The surface this nanobody covers lies on an ArsR family transcriptional regulator from Paracoccaceae. It is a mostly helical patch, with a few hydrophobic residues bordered by acidic and basic side chains, some from neighboring strands and loops.

Target sequence: MDRDQTAPPRPGARFDPGGTSEAAMQAASFLKALAHEGRLEILCQLIDGERSVTELEERLQMPQSKVSQLLMRLRAERIVEARRDGRNVLYRIERPEIAEVIAVLRRSFCQV

Starting nanobody: EVQLVESGGGLVQAGGSLRLSCVASGIGANLNLMAWYRQPPGNERDWVATIYDDKTRYADSVKGRFTVSRDNAKNTLYLQMNSLEPEDTATYYCWDIIRDIWGQGTLVTVSS

The predicted pose of the binder on its target:
């Protein structure tokens, strides 16, 4: 219970413009990470389910090195994550809200 | 075509529990990215929960009381509702976010 009638003091209760600037910067960085055809193609596959690099190669007709490179960028931006499942490494979108954004994009541009 | 059918609604006393089911049928059904919404009488449809793969997100009003789960072998999405309150009274809908398909809804009435 963080707030009630003793509401936030505000002994430094002043608007912090740095906070909103940081949020906008993070959102812009996220959008920049999405602004790439190959990365978007990977993400569209991942809303349907987790995929290994091999599955992405086959589904997207991309070489392994290209898939790995695209995944590395998406992982560095914390858009996808990897988990181990026995011998395989499976990739998935890191957060449900990101998957929802990708689903909207897919519906808007890929009507199949 | 994919169809979603919710069930499990009914009348329950405050403090009680209820489990809703959403059964997907049709070729191509995929429950990897799904949501629950609810529409209280006379009000707009409100988001309840989202599931992507094994990750879940909940509205603040239901966090800790509601749990989403999925059984892919049965093509069924579940919503376990505990500690029900009269404010949870609504028609509950499941949504296939990928395909933009909604079920017909199941009514939950919580009496005090």
């Amino acid at each position: 219970m963080d707030r009630d009638q003793t509401a936030p003091p505000r002994p430094g209760a002043r608007f912090d413009p740095g906070g909103t600037s940081e949020a906008a910067m993070q959102a812009a960085s996220f959008l920049k990470a999405l602004a790439h055809e190959g990365r978007l193609e990977i993400l569209c596959q991942l809303i349907d389910g987790e995929r290994s690099v091999t599955e992405l190669e086959e589904r997207l007709q991309m070489p392994q090195s290209k898939v790995s490179q695209l995944l590395m960028r998406l992982r560095a931006e914390r858009i996808v994550e990897a988990r181990r499942d026995g011998r395989n490494v499976l990739y998935r979108i890191e957060r449900p809200e990101i998957a929802e954004v990708i689903a909207v994009l897919r519906r808007s541009f890929c009507q199949v | 075509e994919v169809q979603l059918v919710e069930s499990g609604g009914g009348l329950v006393q405050a403090g009680g529990s209820l489990r809703l089911s959403c059964v997907a049928s049709g070729i191509g059904a995929n429950l990897n990215l799904m949501a629950w919404y609810r529409q209280p009488p006379g009000n707009e449809r409100d988001w309840v929960a989202t599931i992507y793969d094994d990750k879940t997100r909940y509205a603040d009003s239901v966090k800790g009381r509601f749990t989403v789960s999925r059984d892919n072998a049965k093509n069924t999405l579940y919503l376990q509702m505990n500690s029900l309150e009269p404010e949870d009274t609504a028609t509950y809908y499941c949504w296939d976010i990928i395909r933009d398909i909604w079920g017909q809804g199941t009514l939950v009435t919580v009496s005090s």

Numbering runs sequentially along each chain, with no antibody scheme. Every structure and every verdict on binding here is predicted, and none is measured. Each candidate makes substitutions in the best design so far and is compared with it.

The first candidate makes L33->N in CDR1 and Y52->G in CDR2. L33 rests on target A99 and E100. Y52 lies against target I47, R92, I93, P96 and A99, and hydrogen-bonds to the backbone of L46 and I93. The result is a large predicted loss. No reliable bound arrangement emerges, plausibly because both substitutions strip away hydrophobic contact.

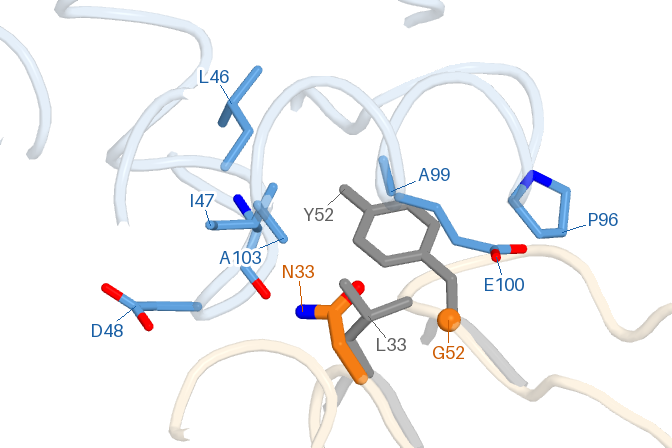
L33->N and Y52->G overlaid on the earlier pose near target I47, P96 and A99, with old side chains gray, new ones orange and target residues blue. Each close-up shows one of several predicted models, with close polar atoms joined by dashes; the discussion ignores those that don't recur across predictions.

Y52->F removes the tyrosine hydroxyl, while D53->E lengthens a CDR2 acid that forms a salt bridge with target R92 close to target E50. The pair is computed to be unfavorable. F52 still touches target I93, P96 and A99 but makes no backbone hydrogen bonds, and E53 loses the salt bridge while remaining near the target's acid. Either change could be responsible.

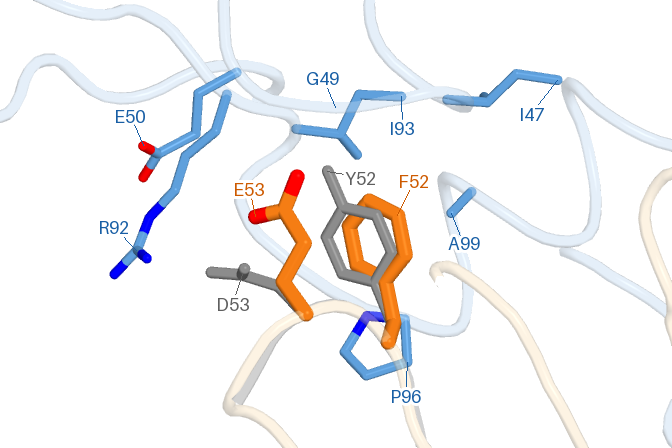
Y52->F and D53->E beside target E50, R92, I93 and P96.

In CDR1, N30 hydrogen-bonds to the backbone of target D48. Combining N30->R with Y52->L, at the extensively engaged tyrosine, is computed to be strongly unfavorable. R30 keeps the bond but sits near the like charge of target R51. L52 touches target I93, P96 and A99 without bonding to the backbone, which suggests that hydrophobicity alone cannot replace tyrosine.

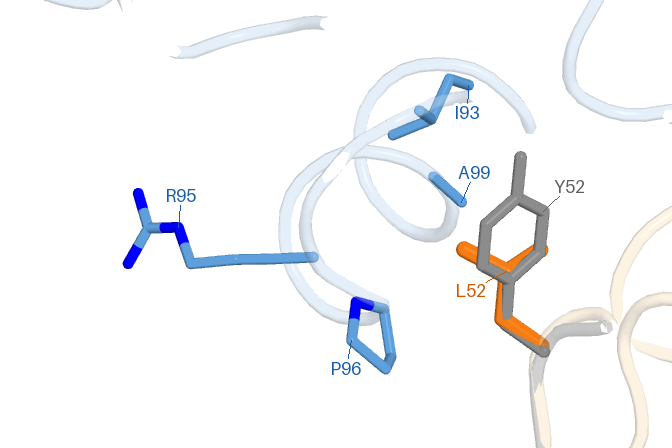
Y52->L against target I93, P96 and A99.

The next candidate makes T50->A in CDR2, where threonine leans on target E100, and I98->L in CDR3, where isoleucine meets target I47. A large loss is predicted. The nanobody cannot be placed with confidence, so no contacts explain why such modest changes cost so much.

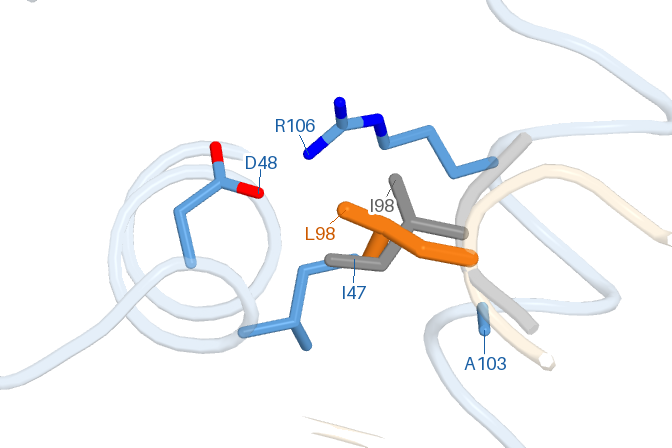
I98->L near target I47, D48, A103 and R106.

Y52->H puts a smaller, polar ring where tyrosine bonds to target L46 and I93, and D54->G removes a CDR2 salt bridge to target R92. Together they bring a large predicted loss. H52 bonds to the backbone of target I47 instead, and G54 makes no lasting contact. The relocated bond apparently cannot offset what is given up.

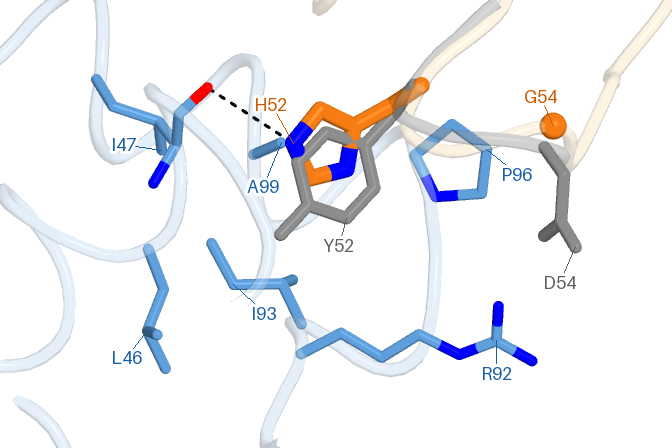
Y52->H and D54->G with target L46, I47, R92 and I93.

D53->R reverses the charge facing target E50 and R92. It comes with R57->L, at a CDR2 arginine that lies across target P96 and E97 and pairs with the latter's charge. This candidate is computed to be strongly unfavorable. R53 sits against positive target R92, and L57 reaches only P96. Repulsion and lost contact may both contribute, despite a new salt bridge from binder R99 to target D48.

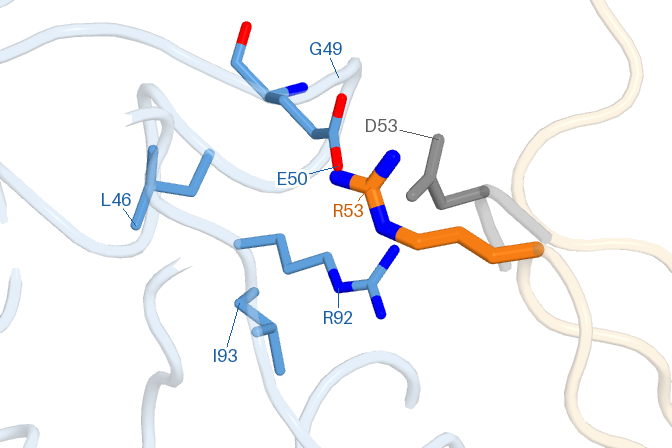
D53->R beside target G49, E50 and R92.

L33->G and Y52->N replace the leucine on target A99 and E100 and the tyrosine spanning the hydrophobic patch. The predicted loss is large, and no dependable complex forms in the model. Glycine and asparagine probably offer too little surface to cover the patch.

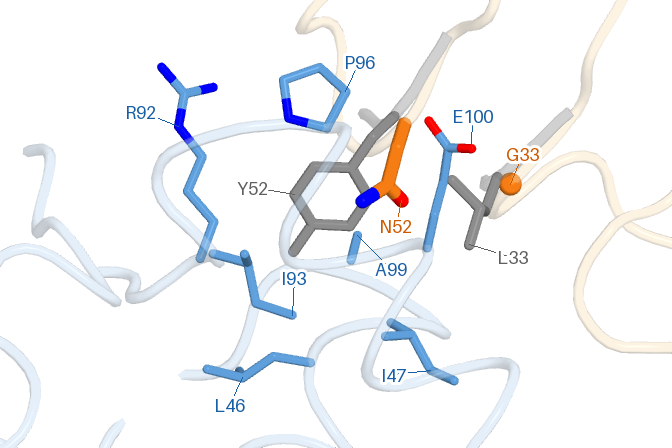
L33->G and Y52->N overlaid on the earlier pose near target I47, I93, P96 and A99.

N30->H changes the binder's link to the backbone of target D48, while L33->W enlarges the side chain on target A99 and E100. The combination is computed to be strongly unfavorable. Its placement is uncertain; tryptophan may be too bulky here, although the histidine could also matter.

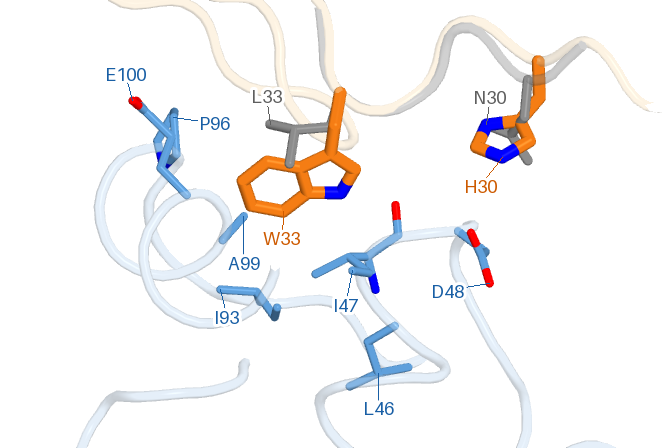
N30->H and L33->W overlaid on the earlier pose near target I47, D48, A99 and E100.

D53->L removes the charge beside target E50 and R92, and I98->G deletes the side chain touching target I47. This is a predicted gain, and both substitutions are carried forward. L53 lies against both charged residues, plausibly trading a salt bridge for relief from repulsion by E50, while G98 only grazes the target. CDR1 adjusts too: L33 exchanges target E100 for I47, and N32 shifts its backbone bond from target I47 to D48, which binder N30 releases. Neither substitution can be credited alone.

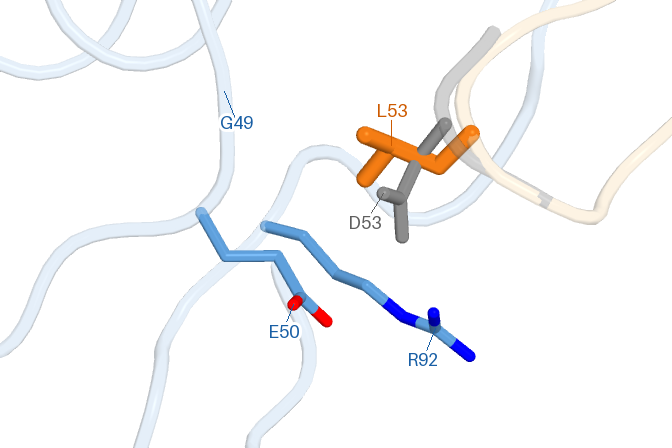
D53->L beside target G49, E50 and R92.

In this new background, L33->N replaces the leucine on target I47 and A99, and D54->N neutralizes the partner of target R92. The pair is computed to be unfavorable. N33 hydrogen-bonds to the backbone of target I47 and N54 to target R92, but these bonds may be worth less than the hydrophobic contact and salt bridge they replace.

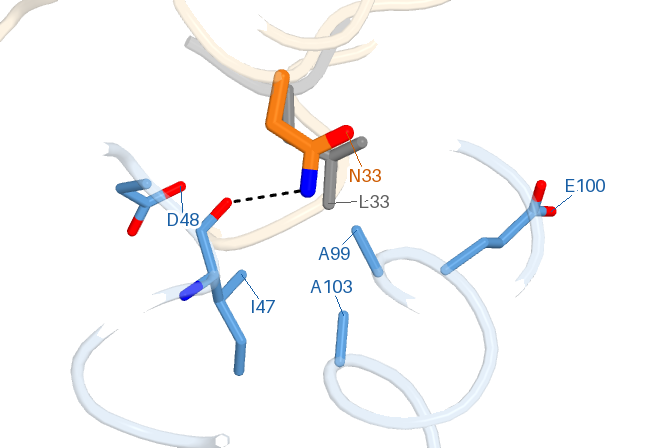
L33->N near target I47, D48 and A99.

K55 in CDR2 forms a salt bridge with target E81, bonds to the backbone of E94 and touches E94 and P96. W95 in CDR3 just brushes target R107. With K55->R and W95->Y, predicted binding is essentially unchanged, and neither is kept. R55 preserves the salt bridge and backbone bond, while Y95 hydrogen-bonds to target R107. Either long, positive side chain seems to serve at position 55.

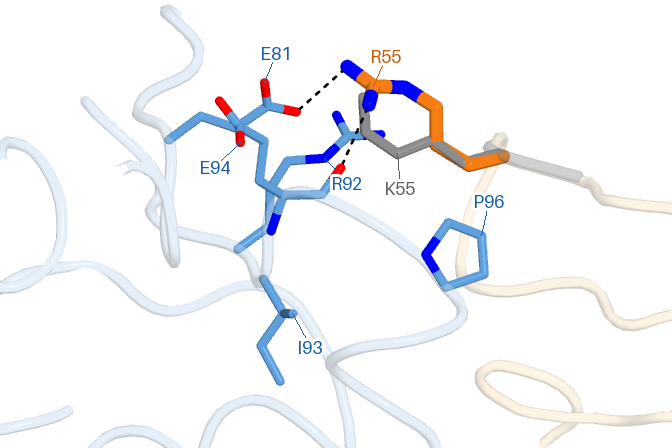
K55->R among target E81, R92, E94 and P96.

K55->T shortens that partner of target E81, and R57->K replaces an arginine now bridging to both target E97 and E100. A large predicted loss follows. T55 retains only contact with target P96, while K57 touches P96 and pairs with E97 alone. The missing polar links probably outweigh new salt bridges from binder R99 and D100 to target D48 and R107.

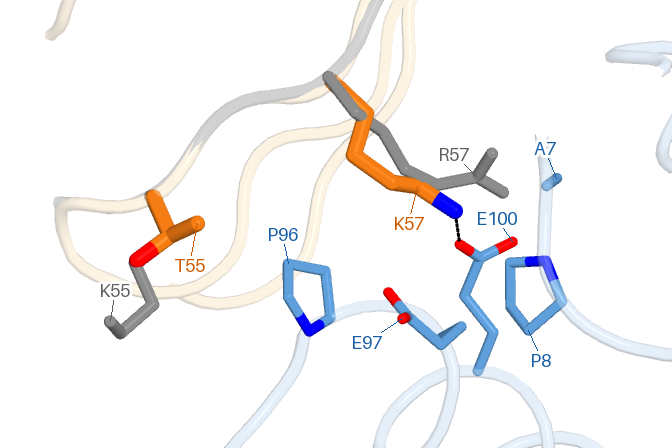
K55->T and R57->K near target P96, E97 and E100.

Another candidate combines R57->N, at that same arginine over target P96 and E97, with I97->Q in CDR3, where isoleucine touches target E100 and bonds through its backbone to R107. It is computed to be unfavorable. Q97 keeps those contacts, whereas N57 touches target P96 and offers E97 only a hydrogen bond. The contacts point toward position 57, without isolating it.

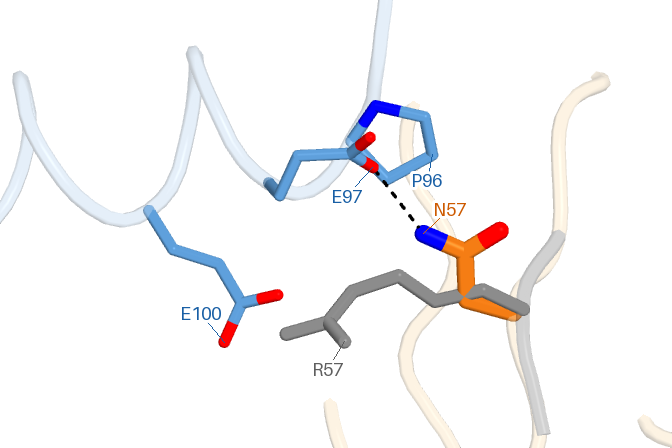
R57->N beside target P96, E97 and E100.

L53->F enlarges the leucine lying on target E50 and R92, and D54->N takes the charge from its neighbor, also a partner of R92. The outcome is a large predicted loss. F53 extends to target G49, and N54 holds target R92 by a hydrogen bond. The lost salt bridge may hurt, and the ring may fit poorly despite its added contact.

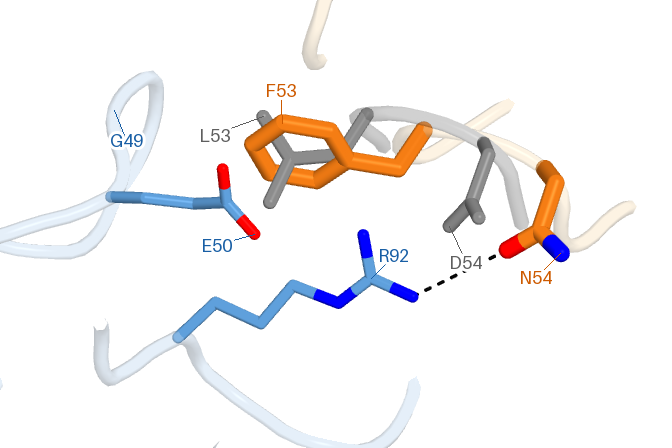
L53->F and D54->N against target G49, E50 and R92.

N32->A removes the CDR1 amide bonded to the backbone of target D48, and R57->I removes the charge paired with target E97 and E100. The candidate is computed to be favorable and becomes the best design so far. A32 still touches target D48, which gains a salt bridge from binder R99. Like arginine, I57 lies against both target P96 and E97, something leucine, lysine and asparagine do not manage. That fit may matter more than charge, though A32 could share the credit.

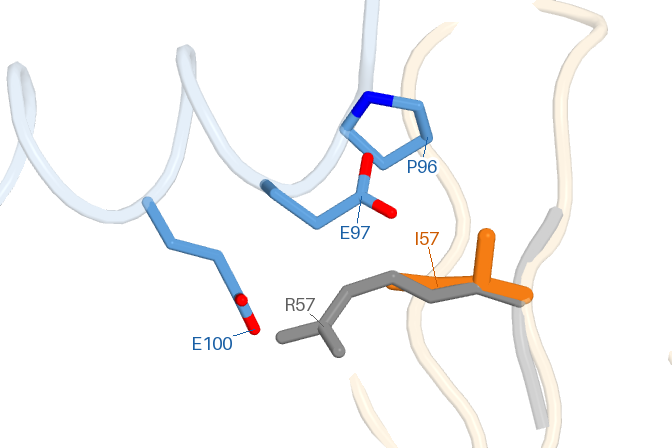
R57->I beside target P96, E97 and E100.

In CDR3, I97->V trims a residue whose backbone bonds to target R107, and G98->A adds a methyl where glycine skims target I47, A103, R106 and R107. The result is a predicted gain, and both are retained. V97 keeps the bond and settles against target E100, while A98 remains only lightly engaged. Binder N30 regains target D48 and binder L33 regains target E100, suggesting that the loops seat better as a whole.

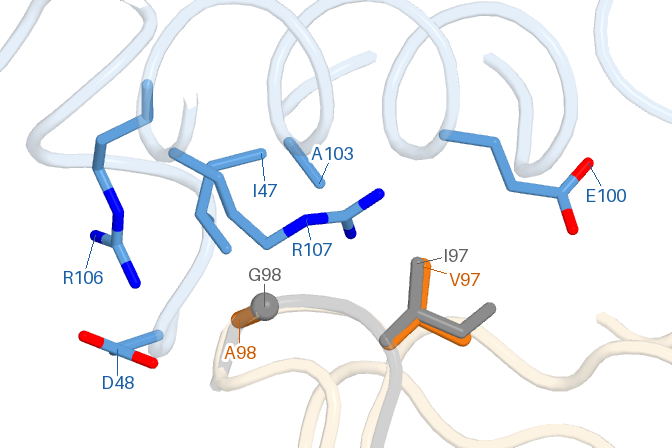
I97->V and G98->A near target I47, E100, A103 and R107.

T50->H replaces a threonine that now touches and hydrogen-bonds to target E100, and K55->N replaces the lysine paired with target E81. The predicted loss is large. H50 keeps both interactions, and N55 still reaches target E94 and P96, but the E81 salt bridge disappears. That is a plausible cause, alongside binder L33 slipping off target E100.

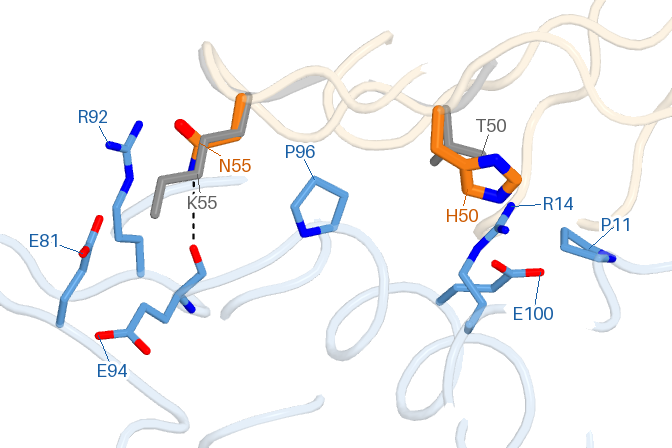
T50->H and K55->N with target E81, E94, P96 and E100.

L33->K puts a charge where leucine meets target I47, A99 and E100, while D100->N neutralizes a CDR3 residue resting on target R107. This is computed to be strongly unfavorable, with no trustworthy bound arrangement. Burying lysine against hydrophobic residues is a likely cost, though the lost acid may contribute.

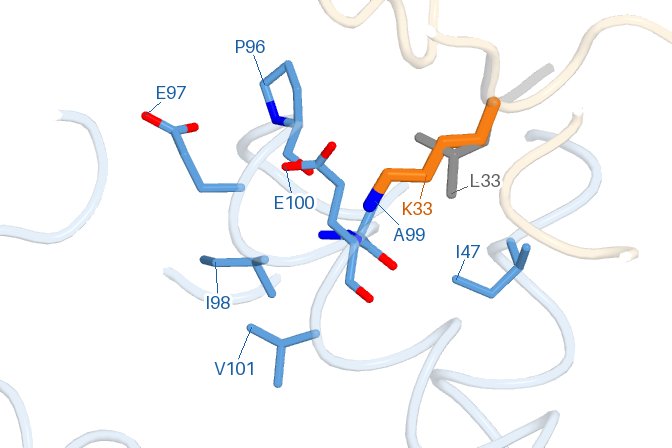
L33->K overlaid on the earlier pose near target I47, A99 and E100.

The best design overall carries N32->A, D53->L, R57->I, I97->V and I98->A, the last reached by way of glycine. It shows a large predicted gain over the start, with a confidently modelled interface.

Final nanobody: EVQLVESGGGLVQAGGSLRLSCVASGIGANLALMAWYRQPPGNERDWVATIYLDKTIYADSVKGRFTVSRDNAKNTLYLQMNSLEPEDTATYYCWDVARDIWGQGTLVTVSS

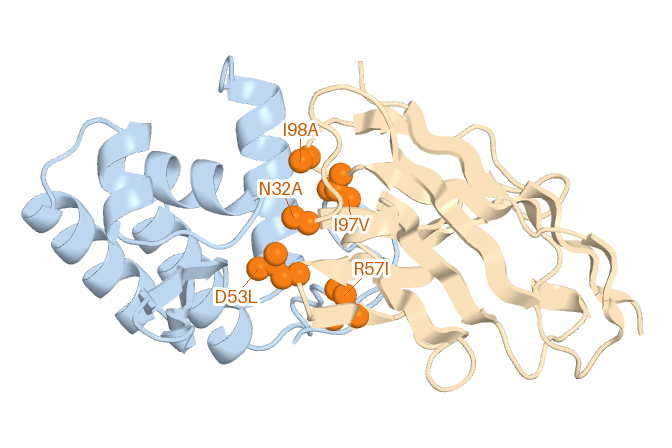
The final complex, with the target pale blue, the binder pale orange and side chains that differ from the start as orange spheres.

The predictions favor a binder built around Y52 and L33. Tyrosine covers target I47, I93, P96 and A99 while bonding to the target backbone, and leucine adds a medium-sized hydrophobic contact beside it. Every candidate replacing either is a predicted loss, although substitutions always come in pairs, so each positional preference is an inference.

Around this center, the predictions favor an acid at binder position 54 for target R92, a long positive side chain at 55 for target E81, and the native N30 and T50 for target D48 and E100. Other charged target residues accept nonpolar partners: leucine at 53 against E50 and R92, isoleucine at 57 across P96 and E97, and compact residues at 32, 97 and 98. They disfavor polar, tiny or very bulky replacements at 33, a charge or aromatic ring at 53, neutral residues at 54 and 55, and side chains at 57 that no longer lie against target E97.